# Designing a minibinder against a bacterial CBS domain-containing protein

The target is a CBS domain-containing protein from bacteria.

Target sequence: MFARDFMDTRFHTLFPQQSIAEAVSAFQKASQREGKKIFGMMVTDGDDRLVGILSMTDILNYVQPKHVAIFGEMEDLDPAEVYRDRLATIRSILVDDIMTTEVVTVRPDTHLMVIAEIMIKKHIRRLPVVADRTVVGIVYVSDVFYRLMSMFSPDMG

Starting binder: SRFEKMFKNMEKFFEAFKYLKKALKRSEKKGNPENVQKIIKKYFEFKYIFKLLAKLHIIMAEDDDDDDEDGDFKKKILKKLTKKFLDR

Here is the predicted structure of the unmutated complex.
């Protein structure tokens, strides 16, 4: 059983030039359509080539103030003004600016057991399936789990 | 539902693992080396797949913005199964 046998070909994508606000809107729209929370999307160029992945965690980590001690040491600063300035800056930030560009991928002929090992070793929940640089699907960790359970048939009687 | 099917399969894996352990003990007592080798191979294949399932479930559970009570139940059950079989 290979990635092409169980990958999802109805995947959602972003473009590098989209704003973070557009990306959040895309996550919300995709979540509504799928009836589940979508927290990550592949980023593709105009030829459907994979250039990155953006997750909601990436956005949240970028927004979060890195040093609470800096805020405490600068007692004149109004925390609301600091957050307001960061939010204004975030609206100008593009997907390309914060996306993960070193993306682990698999091929359509990558075996289920190999995919499981990759997800475990690299702690990955979503793996793009790429053929000739083109994204052809996505593999979710839940589908790998389900397929392993379904394939295993205890014949001990 | 897919969720119910997953839990039913996990119960089957657990019962199969118990059965394999008993069959191995019986074959060792009888001194049948060919039968022992077959059971050992199946036991290690099952143990390997079960370890993969447990590790994958941990990764799945960490995607938990879940106020979902089903997520808590899954996490609890698999944590118990993982502890039983990964802790030697």
């Amino acid at each position: 059983m290979f990635a092409r046998d169980f990958m999802d070909t109805r995947f959602h994508t972003l473009f590098p030039q989209q704003s973070i606000a557009e990306a959040v809107s895309a996550f919300q729209k995709a979540s509504q359509r799928e009836g589940k929370k979508i927290f990550g999307m592949m980023v593709t160029d105009g030829d459907d080539r994979l250039v990155g992945i953006l997750s909601m965690t990436d956005i949240l980590n970028y927004v979060q103030p890195k040093h609470v001690a800096i805020f405490g040491e600068m007692e004149d600063l109004d925390p609301a003004e600091v957050y307001r300035d960061r939010l204004a800056t975030i609206r100008s930030i593009l997907v390309d600016d914060i996306m993960t560009t070193e993306v682990v991928t698999v091929r359509p002929d990558t075996h289920l057991m190999v995919i499981a090992e990759i997800m475990i070793k690299k702690h990955i929940r979503r793996l793009p399936v790429v053929a000739d640089r083109t994204v052809v699907g996505i593999v979710y960790v839940s589908d790998v789990f389900y397929r392993l359970m379904s394939m295993f048939s205890p014949d001990m009687g | 539902s897919r969720f119910e099917k997953m839990f039913k399969n996990m119960e089957k894996f657990f019962e199969a693992f118990k059965y394999l352990k008993k069959a191995l003990k019986r074959s060792e007592k009888k001194g049948n080396p060919e039968n022992v080798q077959k059971i050992i191979k199946k036991y290690f294949e099952f143990k390997y797949i079960f370890k993969l399932l447990a590790k994958l479930h941990i990764i799945m559970a960490e995607d938990d913005d879940d106020d979902d009570e089903d997520g808590d139940f899954k996490k609890k059950i698999l944590k118990k199964l993982t502890k039983k079989f990964l802790d030697r």

None of these binders has been made or tested, so all structures and effects on binding are predictions.

## 1. What does H57L do in the binder's second helix?

It is predicted to improve binding and becomes the running best. Both histidine and leucine rest against target F145, but leucine's nonpolar side chain may suit that ring better. The binder also shifts: its M6 reaches target Y146 and its M10 reaches F145, while its L52 leaves target M113.

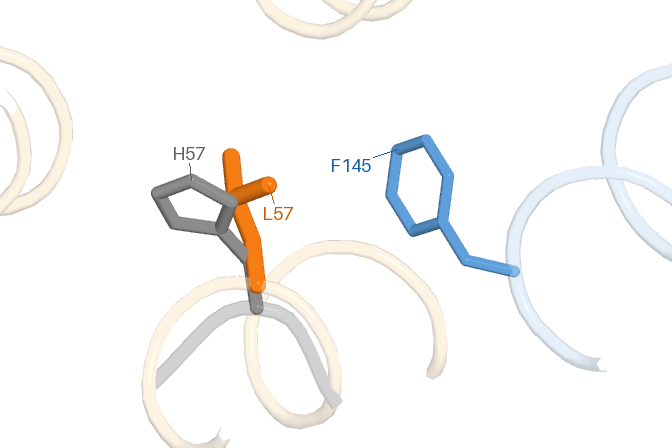
H57L beside target F145, with the old side chain gray, the new one orange and the target blue. Here and below, any dashes link polar atoms that lie close in one sampled model; only those that persist from model to model count as bonds in the text.

## 2. How does D65E, in a binder loop, fare?

Predicted binding is essentially unchanged, so the running best stands. The longer glutamate keeps aspartate's contact with target F39 and adds a hydrogen bond to target T57, with no evident benefit.

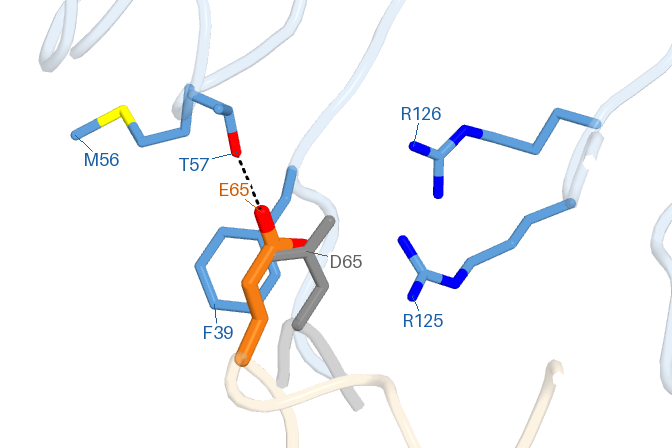
D65E with target F39, T57 and R126.

## 3. What happens with K55L and M60L in the second helix?

The pair is predicted to impair binding and is dropped. Binder position 55 still touches target I120, while position 60 keeps target V141 and S142 but loses F145. Leucine's shorter reach than methionine may matter, as may removing lysine's charge; the effects cannot be separated.

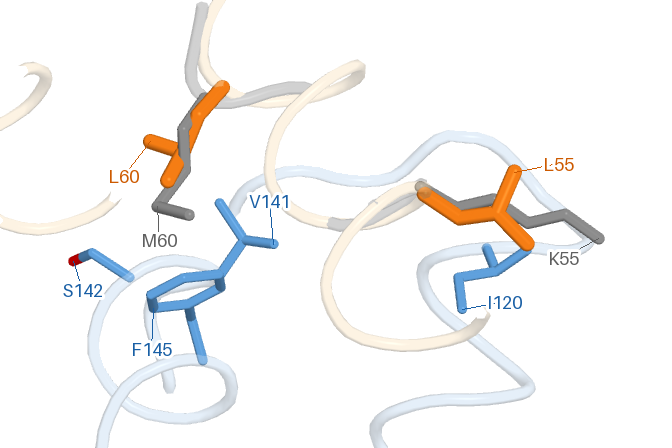
K55L and M60L with target I120, V141, S142 and F145.

## 4. What comes of N9D in the first helix?

This substitution is predicted to improve binding and is kept. Asparagine touches target M149; aspartate also meets target Y146 and hydrogen-bonds to it, plausibly because a carboxylate is a good acceptor for a tyrosine hydroxyl. Other contacts change too: binder D65 gains a salt bridge to target R126, while binder L57 and M60 leave target F145.

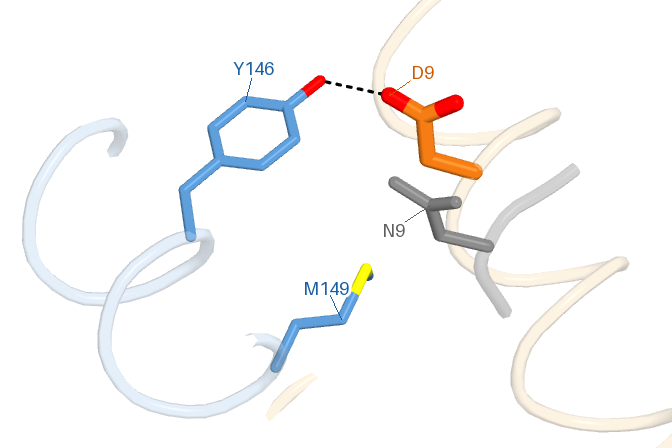
N9D with target Y146 and M149.

## 5. What is the effect of Y48Q in the second helix?

It makes little difference to predicted binding, and tyrosine stays. The aromatic ring lies against target M113, whereas glutamine finds no lasting partner, suggesting that this contact contributes little here.

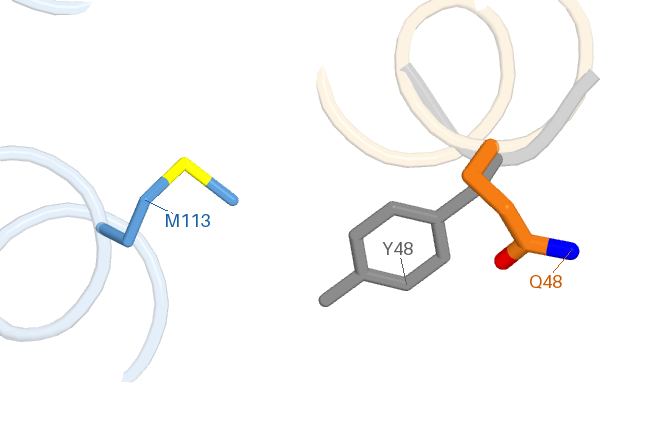
Y48Q beside target M113.

## 6. How do K5W and A16M fare in the first helix?

Modelled binding stays about level, and neither is kept. Tryptophan, like lysine, only grazes target Y146, and methionine meets target P154 as alanine does. The extra bulk finds no new partners.

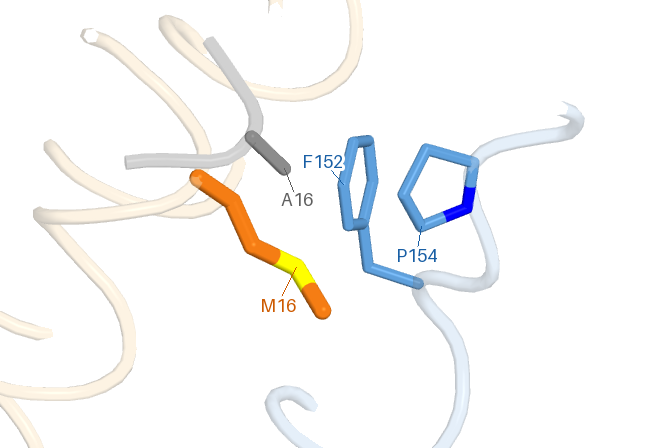
A16M with target F152 and P154.

## 7. What does K55R do in the second helix?

Binding is predicted to hold steady, so lysine remains. Both side chains lean on target I120, and both offer a hydrocarbon stem with a positive tip, which may make them interchangeable here.

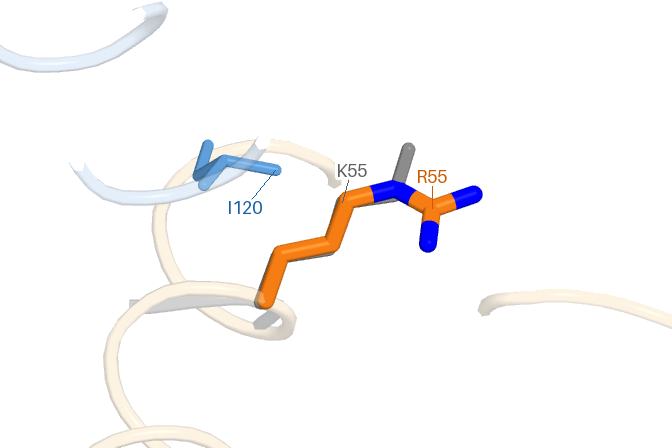
K55R beside target I120.

## 8. What follows from F46Q and I59Q in the second helix?

Together they are predicted to impair binding, and both are discarded. Binder position 46 loses target P154. Position 59 trades packing against target I120 and R125 for contact with H123 and hydrogen bonds to the target backbone at M119 and I124. These bonds may not repay the lost nonpolar contact, though neither substitution can be blamed alone.

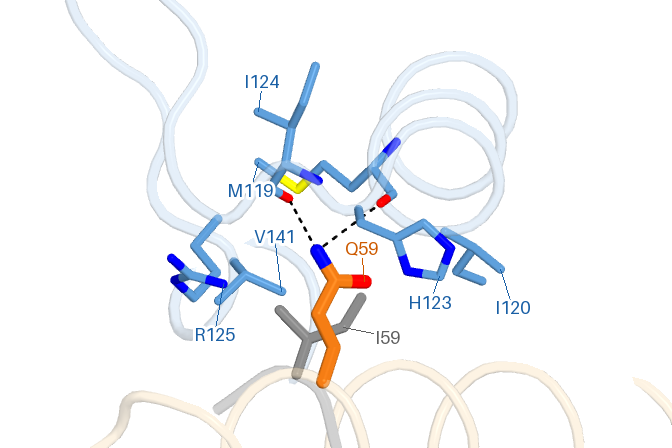
I59Q with target M119, I120, H123, I124 and R125.

## 9. How does the loop substitution D65E fare with binder D9 in place?

No real change in binding is predicted, and the running best stands. Aspartate touches target F39 and forms a salt bridge with target R126; glutamate merely brushes F39 and T57. That bridge therefore seems dispensable.

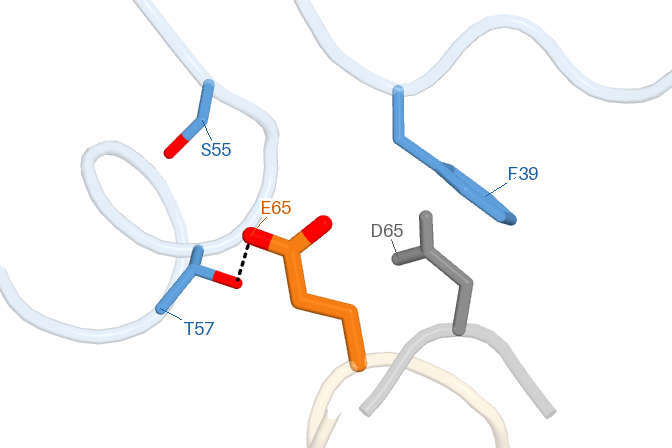
D65E near target F39, S55 and T57, with the old binder laid onto the new pose.

## 10. What happens with L52M and L53V in the second helix?

The pair is predicted to improve binding, and both join the running best. Binder L52 touches target I120 and L148, whereas the flexible methionine spans M113, A116 and I120. Valine, though smaller, keeps leucine's contacts with target F145, L148 and M149.

Nearby, binder I49 gains target M113 and L148, and binder Y48 hydrogen-bonds to target E117. A closer fit over this largely hydrophobic surface may explain the gain, but the credit belongs to the pair.

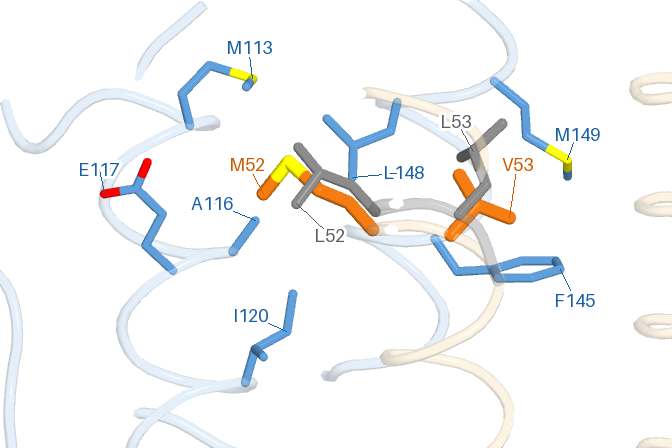
L52M and L53V with target M113, A116, I120, F145, L148 and M149.

## 11. What is the effect of M60I in the second helix?

Predicted binding hardly moves, so methionine stays. The branched isoleucine retains target V141 and adds S142 and F145, a reminder that more contacts need not mean a better design.

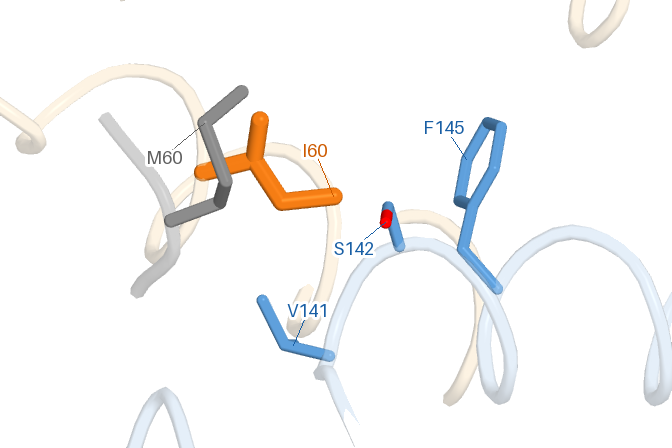
M60I with target V141, S142 and F145.

## 12. What comes of I59K in the second helix?

Lysine is predicted to impair binding and is set aside. Isoleucine sits against target I120 and H123, with a backbone hydrogen bond to target R125. Lysine keeps only H123, to which it hydrogen-bonds. Like glutamine earlier, it gives up I120, suggesting that this position prefers a nonpolar side chain.

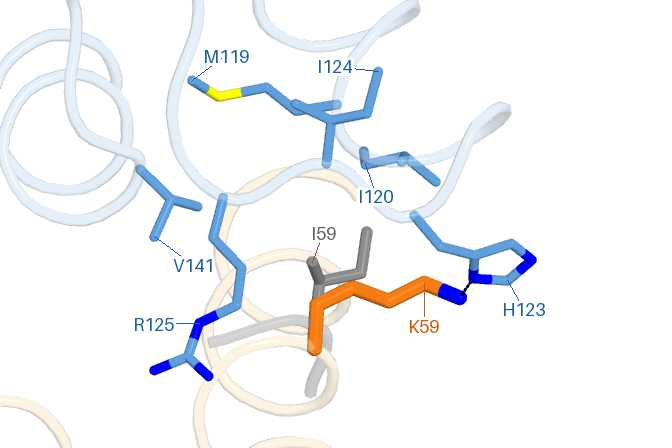
I59K with target I120, H123 and R125.

## 13. How do K25I in the first helix and E45D in the second fare?

They are predicted to impair binding, leaving the running best as it is. Neither position has a stable contact with the target before or after, so the contacts do not explain the result.

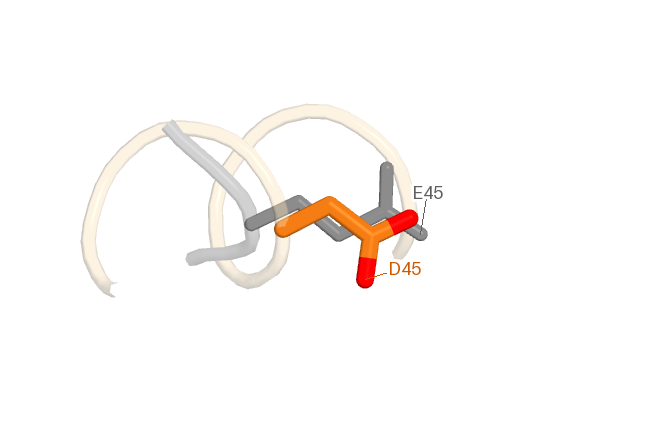
E45D, with no target residue close enough to draw.

## 14. What does A16N in the first helix do alongside M60I in the second?

The combination is predicted to improve binding and is carried forward. Asparagine keeps alanine's contact with target P154 and adds F152, while isoleucine touches target F145 as well as V141. More of the target's terminal loop is engaged: binder Y19 meets P154, binder I39 meets M156, and binder K42 hydrogen-bonds to the backbone of S153.

Since M60I alone is neutral on the same design, A16N probably drives the gain, either by itself or in concert with isoleucine.

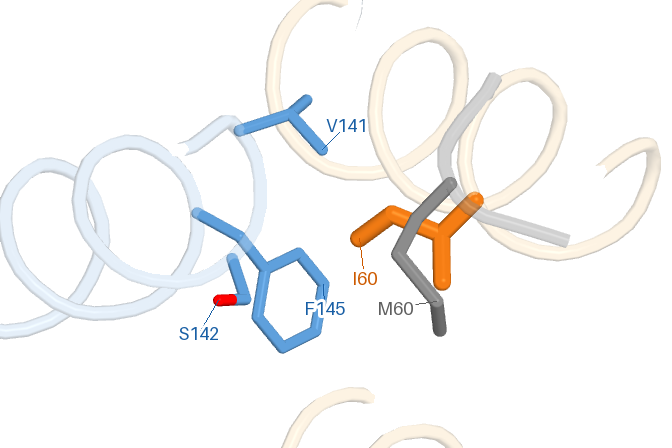
M60I with target V141, S142 and F145.

## 15. What follows from M10A in the first helix with D65E in the loop?

This pairing is predicted to impair binding and is dropped. Alanine still touches target F145 but offers less nonpolar surface than methionine. Glutamate keeps target F39 and adds a hydrogen bond to T57 and a salt bridge to R126. Meanwhile, binder Y19, I39 and K42 lose their recent contacts with the target's terminal loop, which may outweigh those additions.

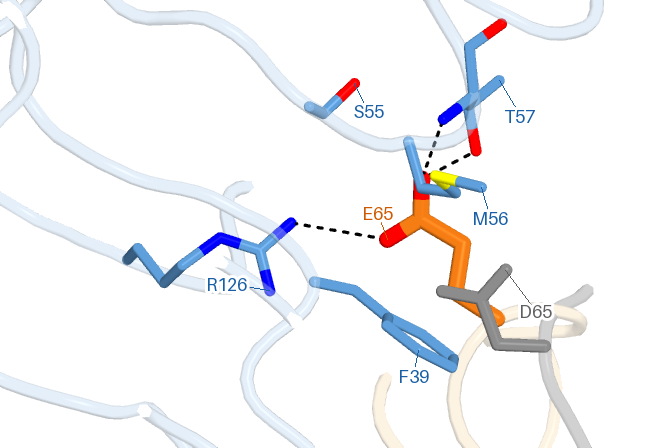
D65E with target F39, T57 and R126.

## 16. What does D65E do alone on this running best?

It leaves predicted binding much the same and is not adopted. Glutamate loses aspartate's contact with target F39 and settles nowhere else. This points to M10A as the likely liability in the previous trial, perhaps because alanine covers target F145 less well.

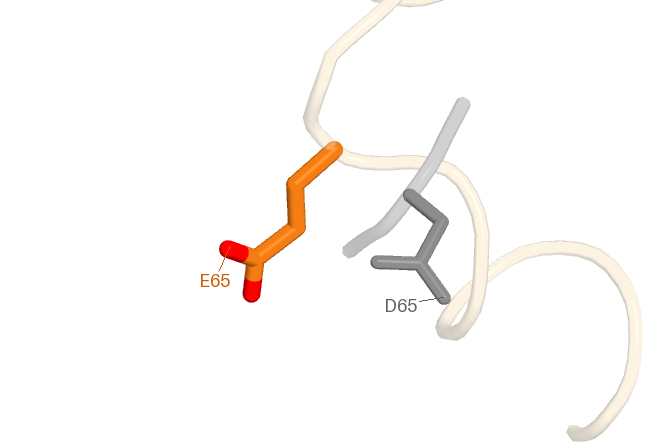
D65E, with the old binder laid onto the new pose and no target residue close enough to draw.

## 17. What happens with D9E in the first helix and L57M in the second?

These substitutions are predicted to impair binding, so neither is kept. Glutamate touches target Y146 but lacks aspartate's hydrogen bond, while methionine meets target F145 as leucine does. Binder Y19 also loses target P154, and binder K42 its bond to target S153. The longer acid may misplace its carboxylate, although this trial cannot isolate that effect.

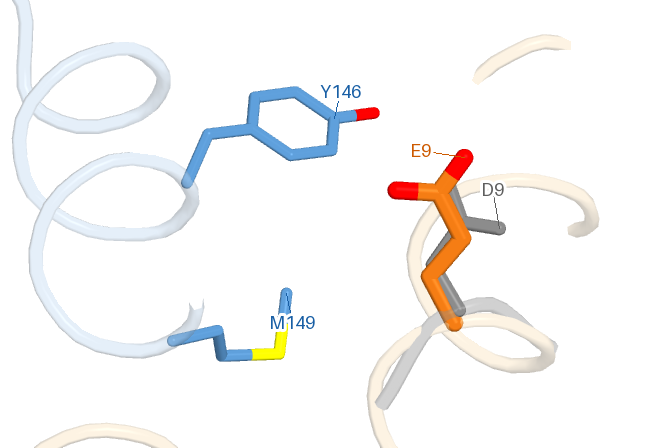
D9E with target Y146 and M149.

## 18. How do D65E and D67G fare in the loop?

Binding is expected to stay about the same, and the running best stands. Glutamate keeps target F39 and gains a hydrogen bond to T57 and a salt bridge to R126, again without evident benefit. Binder position 67 has no lasting target partner as either aspartate or glycine.

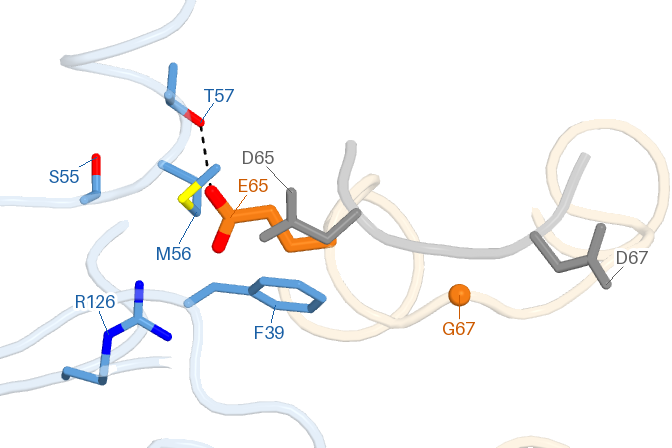
D65E and D67G with target F39, T57 and R126.

## Which design is best, and what does this target want?

The overall best comes from trial 14. It carries N9D, A16N, L52M, L53V, H57L and M60I, and is predicted to bind far better than the starting binder, with a confidently modelled interface.

Final binder: SRFEKMFKDMEKFFENFKYLKKALKRSEKKGNPENVQKIIKKYFEFKYIFKMVAKLLIIIAEDDDDDDEDGDFKKKILKKLTKKFLDR

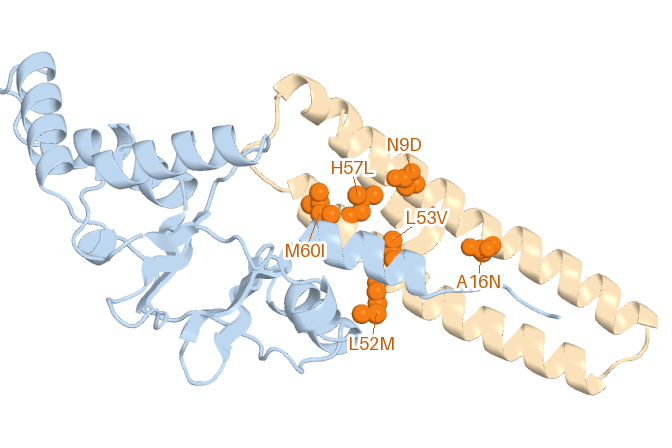
The final complex, with the target pale blue, the binder pale orange and the side chains that differ from the start as orange spheres.

The predictions favor a hydrophobic face spread over two helices. Binder M6, M10, V53, L56, L57 and I60 gather around target F145, while binder M52, L56 and I59 cover target I120. Leucine is preferred to histidine at binder position 57, methionine and valine help as a pair at 52 and 53, and position 60 accepts methionine or isoleucine.

Around that core, they favor aspartate at binder position 9, hydrogen-bonded to target Y146. They also appear to favor contact with the target loop from F152 to M156, supplied by binder residues including N16, Y19, I39 and K42.

The predictions argue against lysine at binder position 59 and probably alanine at 10. K55L with M60L, F46Q with I59Q, K25I with E45D, and D9E with L57M are disfavored as pairs. Extra polar contacts from binder position 65 bring no predicted gain, and trading nonpolar packing for hydrogen bonds at position 59 looks best avoided.